Fitting a minibinder to a Rathayibacter MmcQ/YjbR family protein

The chemical problem at this site is how to cover an oily surface while satisfying the polar groups around it. The target, an MmcQ/YjbR family DNA-binding protein from Rathayibacter, presents hydrophobic side chains on its strands, aromatic rings on its loops and several charged residues nearby. The binder is an 88-residue minibinder that meets it mainly through its third helix.

Target sequence: MDSDELARVLGEFPGAEAEFPFGPQTRVWKVGSRIFALEMERHGRPVVSVKALPENVVHLVAGVAGIEPGYHLNKRHWVTVDTGGLVEDGLVVELVTESHAIVVAKLPRRLRLALDGTSNGSFNDERGSGGVAG

Starting binder: GLNMTAKEFIEKLRKVEEKHPELFKEYRKVLRAVKKAEDSPEGDEIRFKNMALKIEVQDVAAAENEELAGQMVDDLQKAMDEILEEEQ

In silico complex, binder last:
Amino acid sequence: MDSDELARVLGEFPGAEAEFPFGPQTRVWKVGSRIFALEMERHGRPVVSVKALPENVVHLVAGVAGIEPGYHLNKRHWVTVDTGGLVEDGLVVELVTESHAIVVAKLPRRLRLALDGTSNGSFNDERGSGGVAG
Amino acid sequence: GLNMTAKEFIEKLRKVEEKHPELFKEYRKVLRAVKKAEDSPEGDEIRFKNMALKIEVQDVAAAENEELAGQMVDDLQKAMDEILEEEQ
Repeated sequence: MDSDELARVLGEFPGAEAEFPFGPQTRVWKVGSRIFALEMERHGRPVVSVKALPENVVHLVAGVAGIEPGYHLNKRHWVTVDTGGLVEDGLVVELVTESHAIVVAKLPRRLRLALDGTSNGSFNDERGSGGVAG
Repeated sequence: GLNMTAKEFIEKLRKVEEKHPELFKEYRKVLRAVKKAEDSPEGDEIRFKNMALKIEVQDVAAAENEELAGQMVDDLQKAMDEILEEEQ
């Protein structure tokens, strides 16, 4: 997948912000101050590390060439995905999309609502009380 | 949120550490290594591991205490740096 195209996809997620904490070769994507994707190079190949549900991590690592357990990350919750052509572009997009959703779902309710109220209708367990959740 | 004092944040982090001692032990080790890391591929690997541990510590802290869920990544690193200074 083209790196400029992947960066466009990542940057279009609600609340997504990029940082370069180690210079231009490592790009870190955050939502609500939480990291949901890390772009880097490993063994001369472009990769992105993303969060996934633990059951999906197991299936991805075992079943997809170019997907490994998360590099230095919690290997139950993260995968590192080749973006240089070993993994189909559609799957790369699905995995970064899911990572953003997983991270957003764990943000405080106020931050989740600020991103997009319509996308989180199933999360409004505090709305029936008449008070404001802190 | 952002209204928590640094002292309150550190106290709540220490309670999280009581439940996750191995994770915080590893994080302290990597924080010390980052301070000595050179501008090199090896140093970049240590700095990346530091970032990865911050992610996990933040996730664990938020799961143990909802008040910690709204804290910024920079607040965590500053709090841990203070803890390390006090332990010397």

Every effect reported here rests on how a structure prediction model rates the interface, so both structures and outcomes are computed, not measured.

At the start, binder F48, M51 and I55 form a hydrophobic stripe along helix 3, and binder D59 makes salt bridges with target R34 and K51. Each step applies its swaps to the working design, meaning the best one so far. Swaps are always in the binder, and target residues are labelled as such.

Step 1. With K54I, predicted binding is about as strong as in the starting design. The lysine on helix 3 has no steady partner, whereas isoleucine reaches the ring of target F22. The binder also shifts, gaining a backbone hydrogen bond from A52 to target H72 and losing the bond from E45 to target Y71. These changes may cancel, and the swap is not kept.

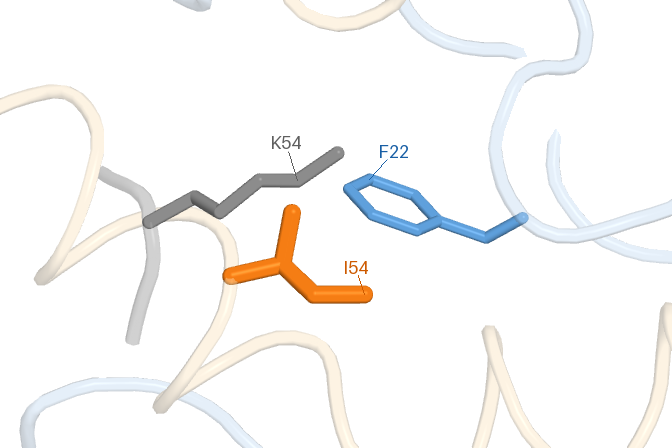
K54I beside target F22, with the old side chain in gray, the new one in orange and the target in blue. Here and below, any dashes link polar atoms that lie close in one sampled model; the description keeps to bonds found in a majority of the models.

Step 2. The predicted affinity with D59P and A69V trails that of the working design by a wide margin. D59 supplied salt bridges, and the loop backbone at A69 hydrogen-bonded to target R34. The variant cannot be placed reliably. Proline removes the charge and tends to disrupt helices, which is a plausible cause, but valine may contribute too.

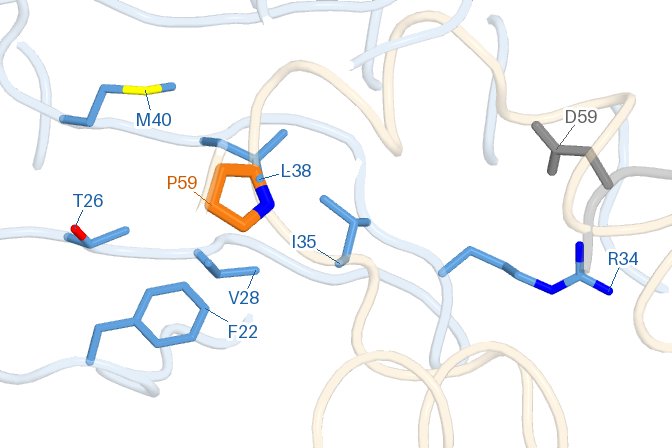
D59P laid onto the earlier pose, with target residues including R34, I35 and L38.

Step 3. F48I with A69S is modelled to bind far worse than the working design. F48 rested against target M40, Y71 and H72, and A69 against target P108. No dependable pose emerges for the pair. A branched isoleucine may replace a flat ring poorly, though its effect cannot be separated from the serine's.

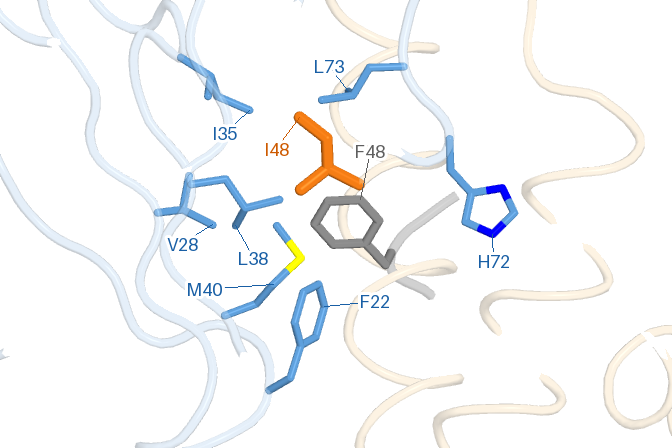
F48I with target residues including F22, M40 and H72.

Step 4. The E56H and A69I variant should bind less tightly than the working design. It replaces the glutamate that hydrogen-bonded to target N74 and adds bulk to the loop beside target P108. Either could matter, but the pose is too uncertain to tell.

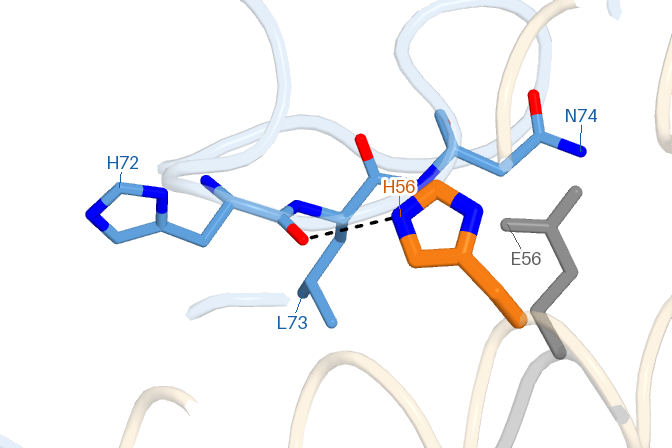
E56H with target H72, L73 and N74.

Step 5. With N65S and M72A, predicted binding is stronger, and this becomes the working design. Both swaps lie in the loop after helix 3. Position 65 has no steady target contact before or after, and alanine 72 only grazes target S33, where methionine had rested. Binder E66, however, now meets target P108 and hydrogen-bonds to the backbone of target R109. The smaller side chains may let the loop settle better.

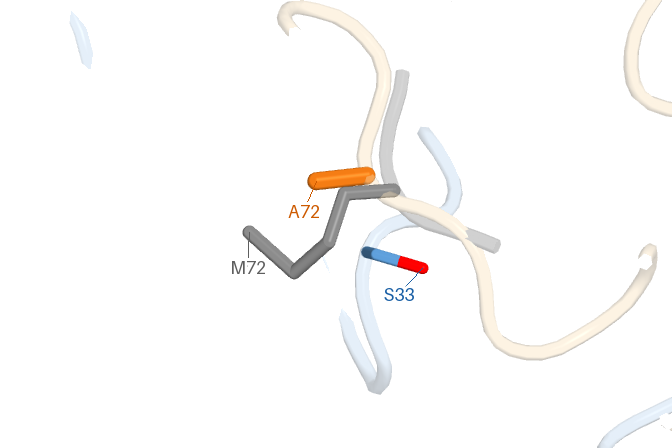
M72A beside target S33.

Step 6. The computed affinity with R47K and M51R falls far below that of the working design. R47 lay against target F22, and M51 against target P21 and F22. The variant has no trustworthy pose. Putting a charged arginine into the hydrophobic stripe seems the likelier problem, although neither swap is tested alone.

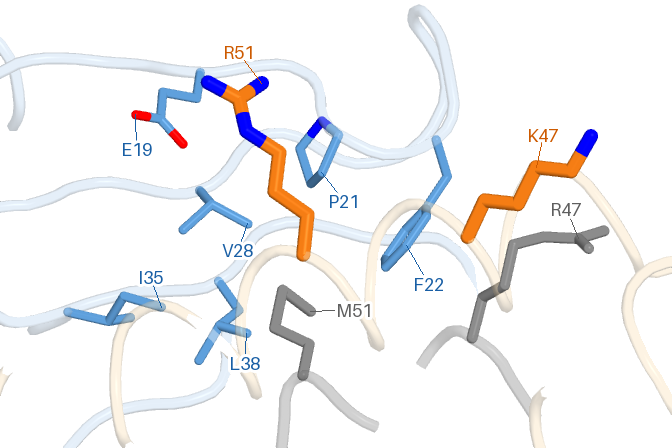
M51R and R47K laid onto the earlier pose, with target residues including P21, F22 and L38.

Step 7. G70E is modelled to bind about as well as the working design and is not kept. The loop glycine only brushed target S33 and P108, while glutamate lies against that proline. Elsewhere, binder A69 gains a backbone hydrogen bond to target R34, but Q58 loses one to target S33 and I55 leaves target L38. It looks like an even trade.

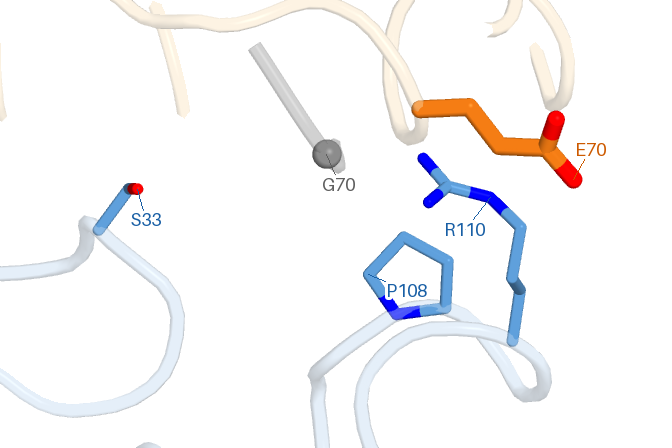
G70E with target S33, P108 and R110.

Step 8. The E56S and A72H variant should bind much less tightly than the working design. Serine may be too short to keep the glutamate's hydrogen bond to target N74, and histidine returns bulk to the loop near target S33. Without a reliable pose, both explanations remain guesses.

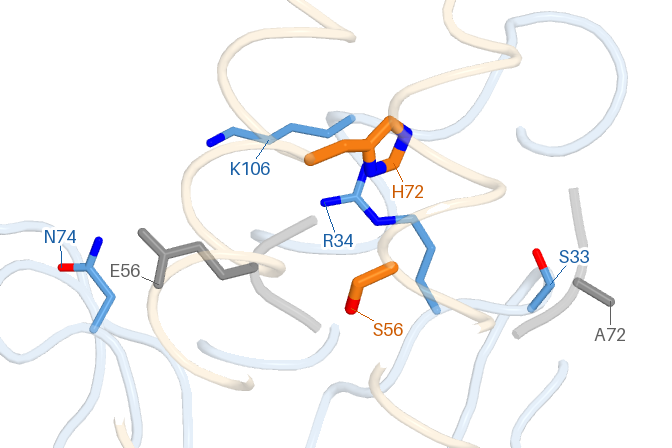
A72H and E56S laid onto the earlier pose, with target S33, R34, N74 and K106.

Step 9. With R47T and I55L, predicted binding is far weaker than in the working design. R47 touched target F22, and I55 nestled among target I35, L38 and W78. The new arrangement is uncertain. Threonine has much less reach than arginine, and leucine branches differently from isoleucine, so either could spoil the fit.

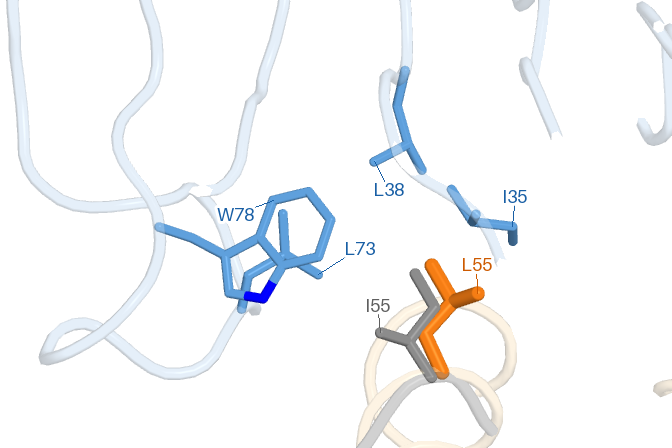
I55L laid onto the earlier pose, with target I35, L38, L73 and W78.

Step 10. K54I is tried again, and its predicted affinity far exceeds that of the working design, so it is kept. Isoleucine again gives position 54 a contact with target F22. Binder D44 meets target G23, M51 reaches target L73, and A52 bonds backbone to backbone with target H72, while E45 lets go of target Y71 and H72. The only sequence differences from step 1 are S65 and A72, so the benefit appears to depend on the loop.

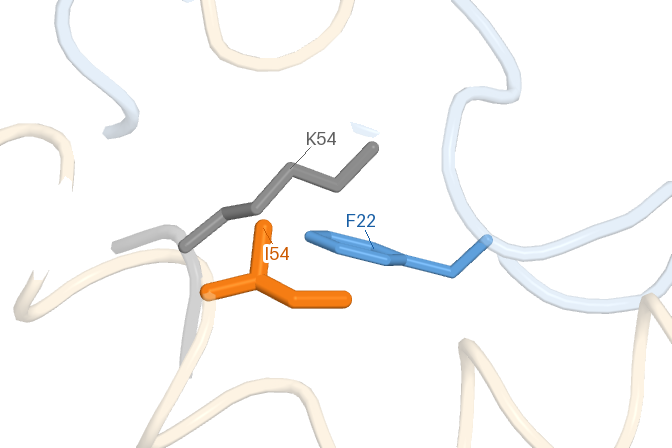
K54I beside target F22.

Step 11. A52T with I54V is modelled to bind far worse than the working design. Threonine still hydrogen-bonds to the backbone of target H72, but the bond between the two backbones is gone. The shorter valine loses target F22, and the binder shifts. Added bulk at 52 and lost reach at 54 could each unseat the helix.

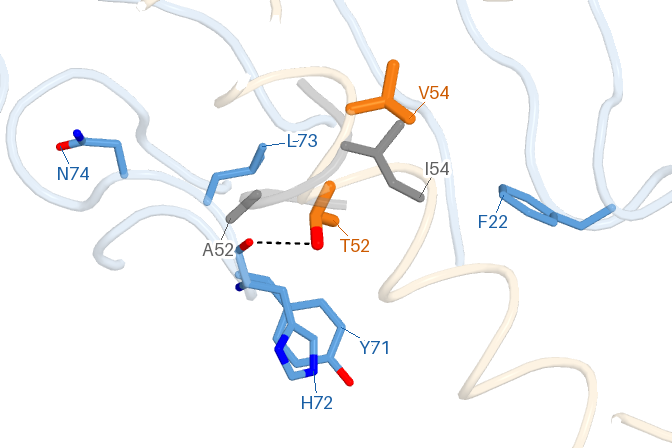
A52T and I54V with target residues including F22, H72 and L73.

Step 12. The F48M and I54G variant should hold the target much less tightly than the working design. Methionine keeps target M40 and H72 but trades target Y71 for F22. Glycine has no side chain to offer target F22 and generally destabilizes helices. The pose moves and binder A52 loses its backbone bond, suggesting that the damage spreads beyond the swapped positions.

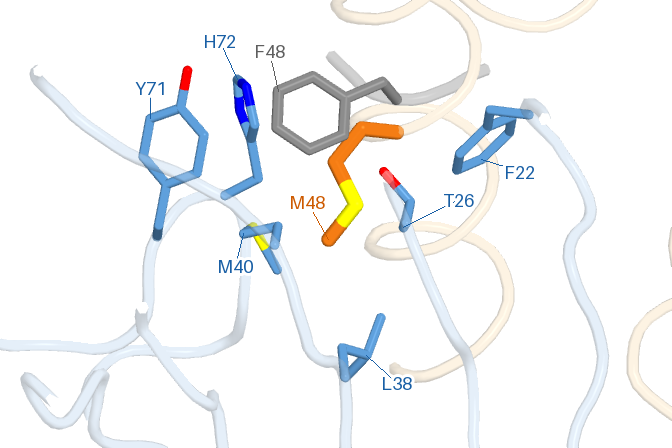
F48M with target residues including F22, M40, Y71 and H72.

Step 13. With S65N alone, predicted binding is far weaker than in the working design. Neither residue has a steady target contact, yet the binder shifts and loses the D44, M51 and A52 contacts gained in step 10, while E45 returns to target Y71 and H72. Serine therefore seems to matter indirectly, perhaps by shaping the loop that follows helix 3.

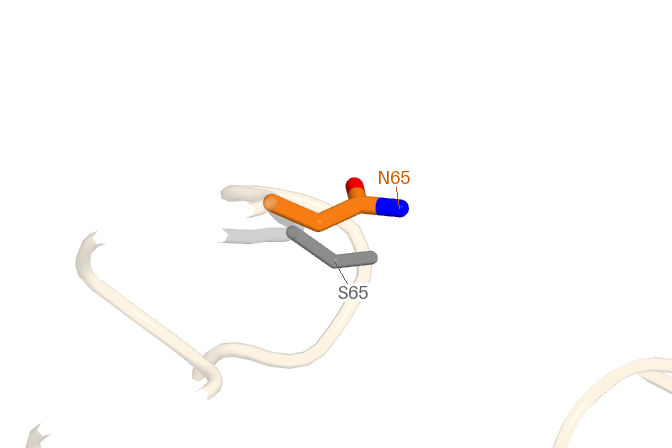
S65N with the old binder laid onto the new pose and no target residue close enough to draw.

Step 14. The computed affinity with Q71A and A72S exceeds that of the working design, and both swaps are carried forward. Before and after, loop position 71 only skims target S33, and position 72 skims target K30 and S33. The contacts do not explain this gain.

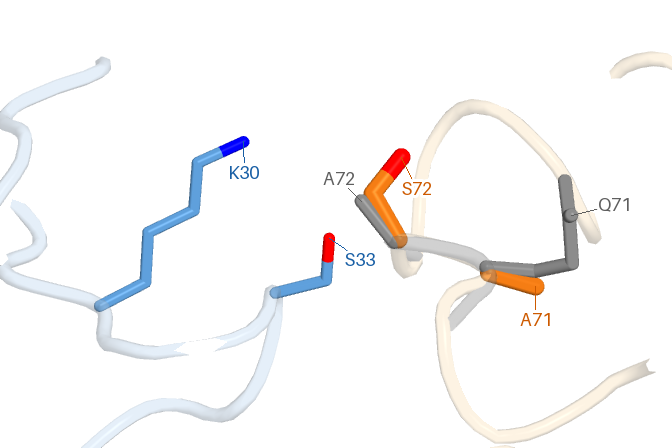
A72S and Q71A with target K30 and S33.

Step 15. F48L with I54V is modelled to bind worse than the working design. Leucine touches target F22 in place of target M40, Y71 and H72, and valine again falls short of that phenylalanine. Binder M51 and I55 also lose target L38 and I35, respectively. Smaller side chains seem to loosen the whole stripe.

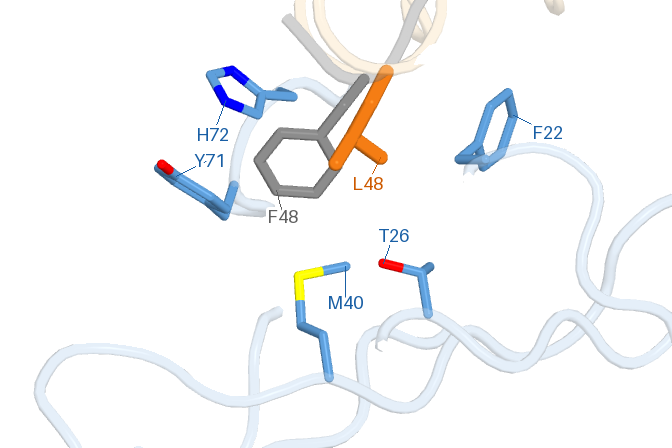
F48L with target F22, T26, M40, Y71 and H72.

Step 16. The R47M and Q58M variant should bind far less tightly than the working design. Methionine 47 stays against target F22 but lacks the arginine's hydrogen bond to the backbone of target P21. Position 58 loses its hydrogen bonds to target S33 and R34 and makes only glancing contact. Hydrophobic bulk is apparently no substitute for these polar links, though the loss cannot be divided between the swaps.

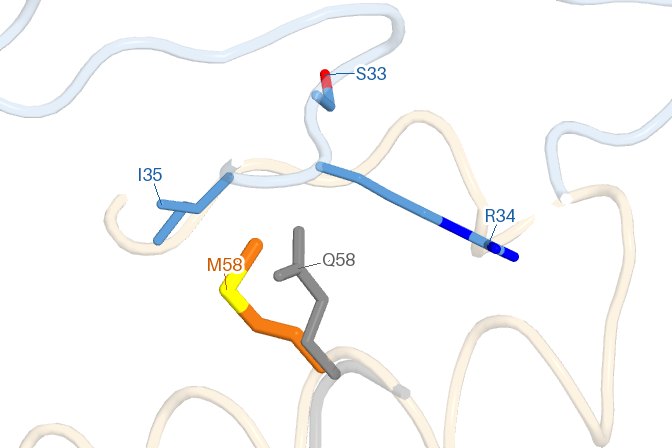
Q58M with target S33, R34 and I35.

Step 17. With K49Q, predicted binding is about as strong as in the working design, which stays unchanged. Lysine leaned on target H72, and glutamine hydrogen-bonds to it instead. This helix position does not appear to need a positive charge.

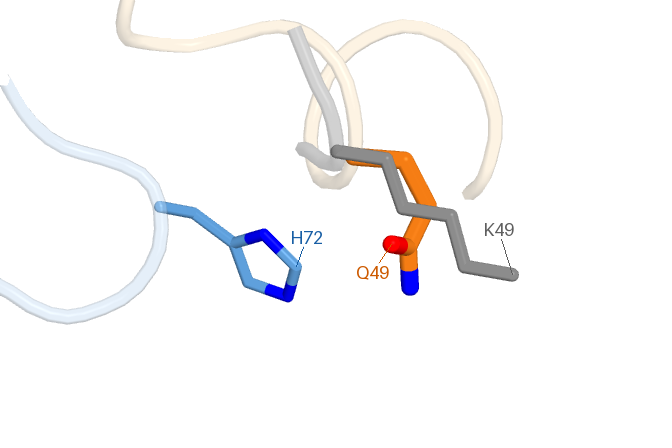
K49Q beside target H72.

Step 18. The predicted affinity with F48L alone trails far behind that of the working design. Leucine keeps target H72 but loses target M40 and Y71, which suggests that the broad ring is needed to span this patch. The contacts do not explain why the loss is milder alongside I54V in step 15.

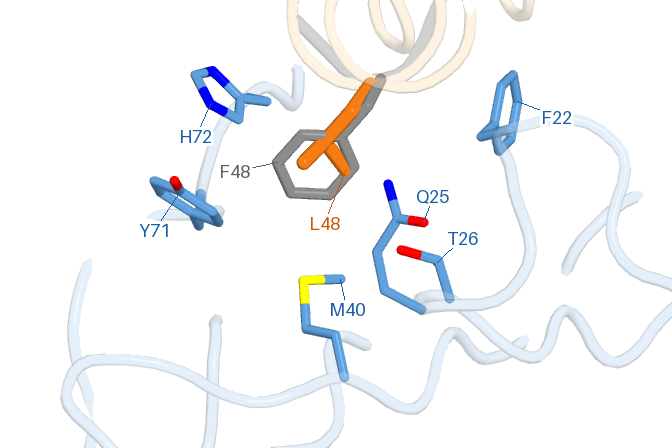
F48L with target residues including M40, Y71 and H72.

The best design in the series is the one from step 14, which carries K54I, N65S, Q71A and M72S relative to the start. It is predicted to bind far better than the starting design, and its interface is modelled with confidence.

Final binder: GLNMTAKEFIEKLRKVEEKHPELFKEYRKVLRAVKKAEDSPEGDEIRFKNMALIIEVQDVAAAESEELAGASVDDLQKAMDEILEEEQ

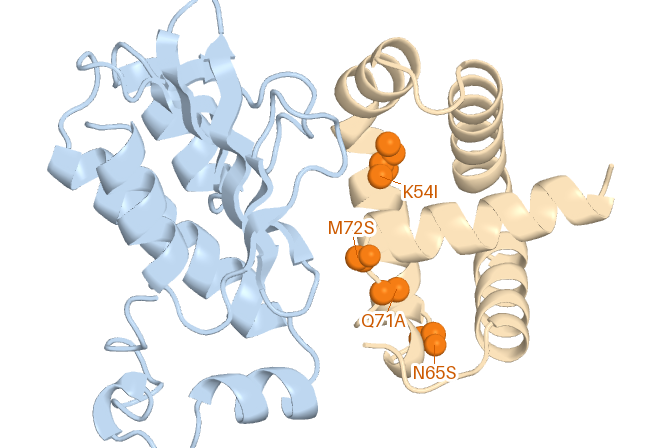
The final complex, with the target in pale blue, the binder in pale orange and side chains that differ from the start as orange spheres.

For this target, the predictions favor a helix with a closely fitted hydrophobic face. That means an aromatic F48 against target M40, Y71 and H72, a flexible M51 among target F22, L38 and L73, and isoleucines at 54 and 55 reaching target F22 and I35. A small A52 suits the close backbone approach to target H72. Single swaps support F48 and I54, while the case for the others rests on contacts and paired swaps.

Around that face, the predictions favor hydrogen-bond donors at binder 47 and 58 for the backbone of target P21 and S33, and acidic residues at 59 and 66 for target R34 and R110. Position 49 accepts lysine or glutamine. In the following loop they favor serine at 65, despite its lack of steady contact, and small residues at 71 and 72. They argue against leucine at 48 and asparagine at 65 and, less directly, against a charge at 51, shorter side chains at 54, proline at 59 and nonpolar replacements at 47 and 58.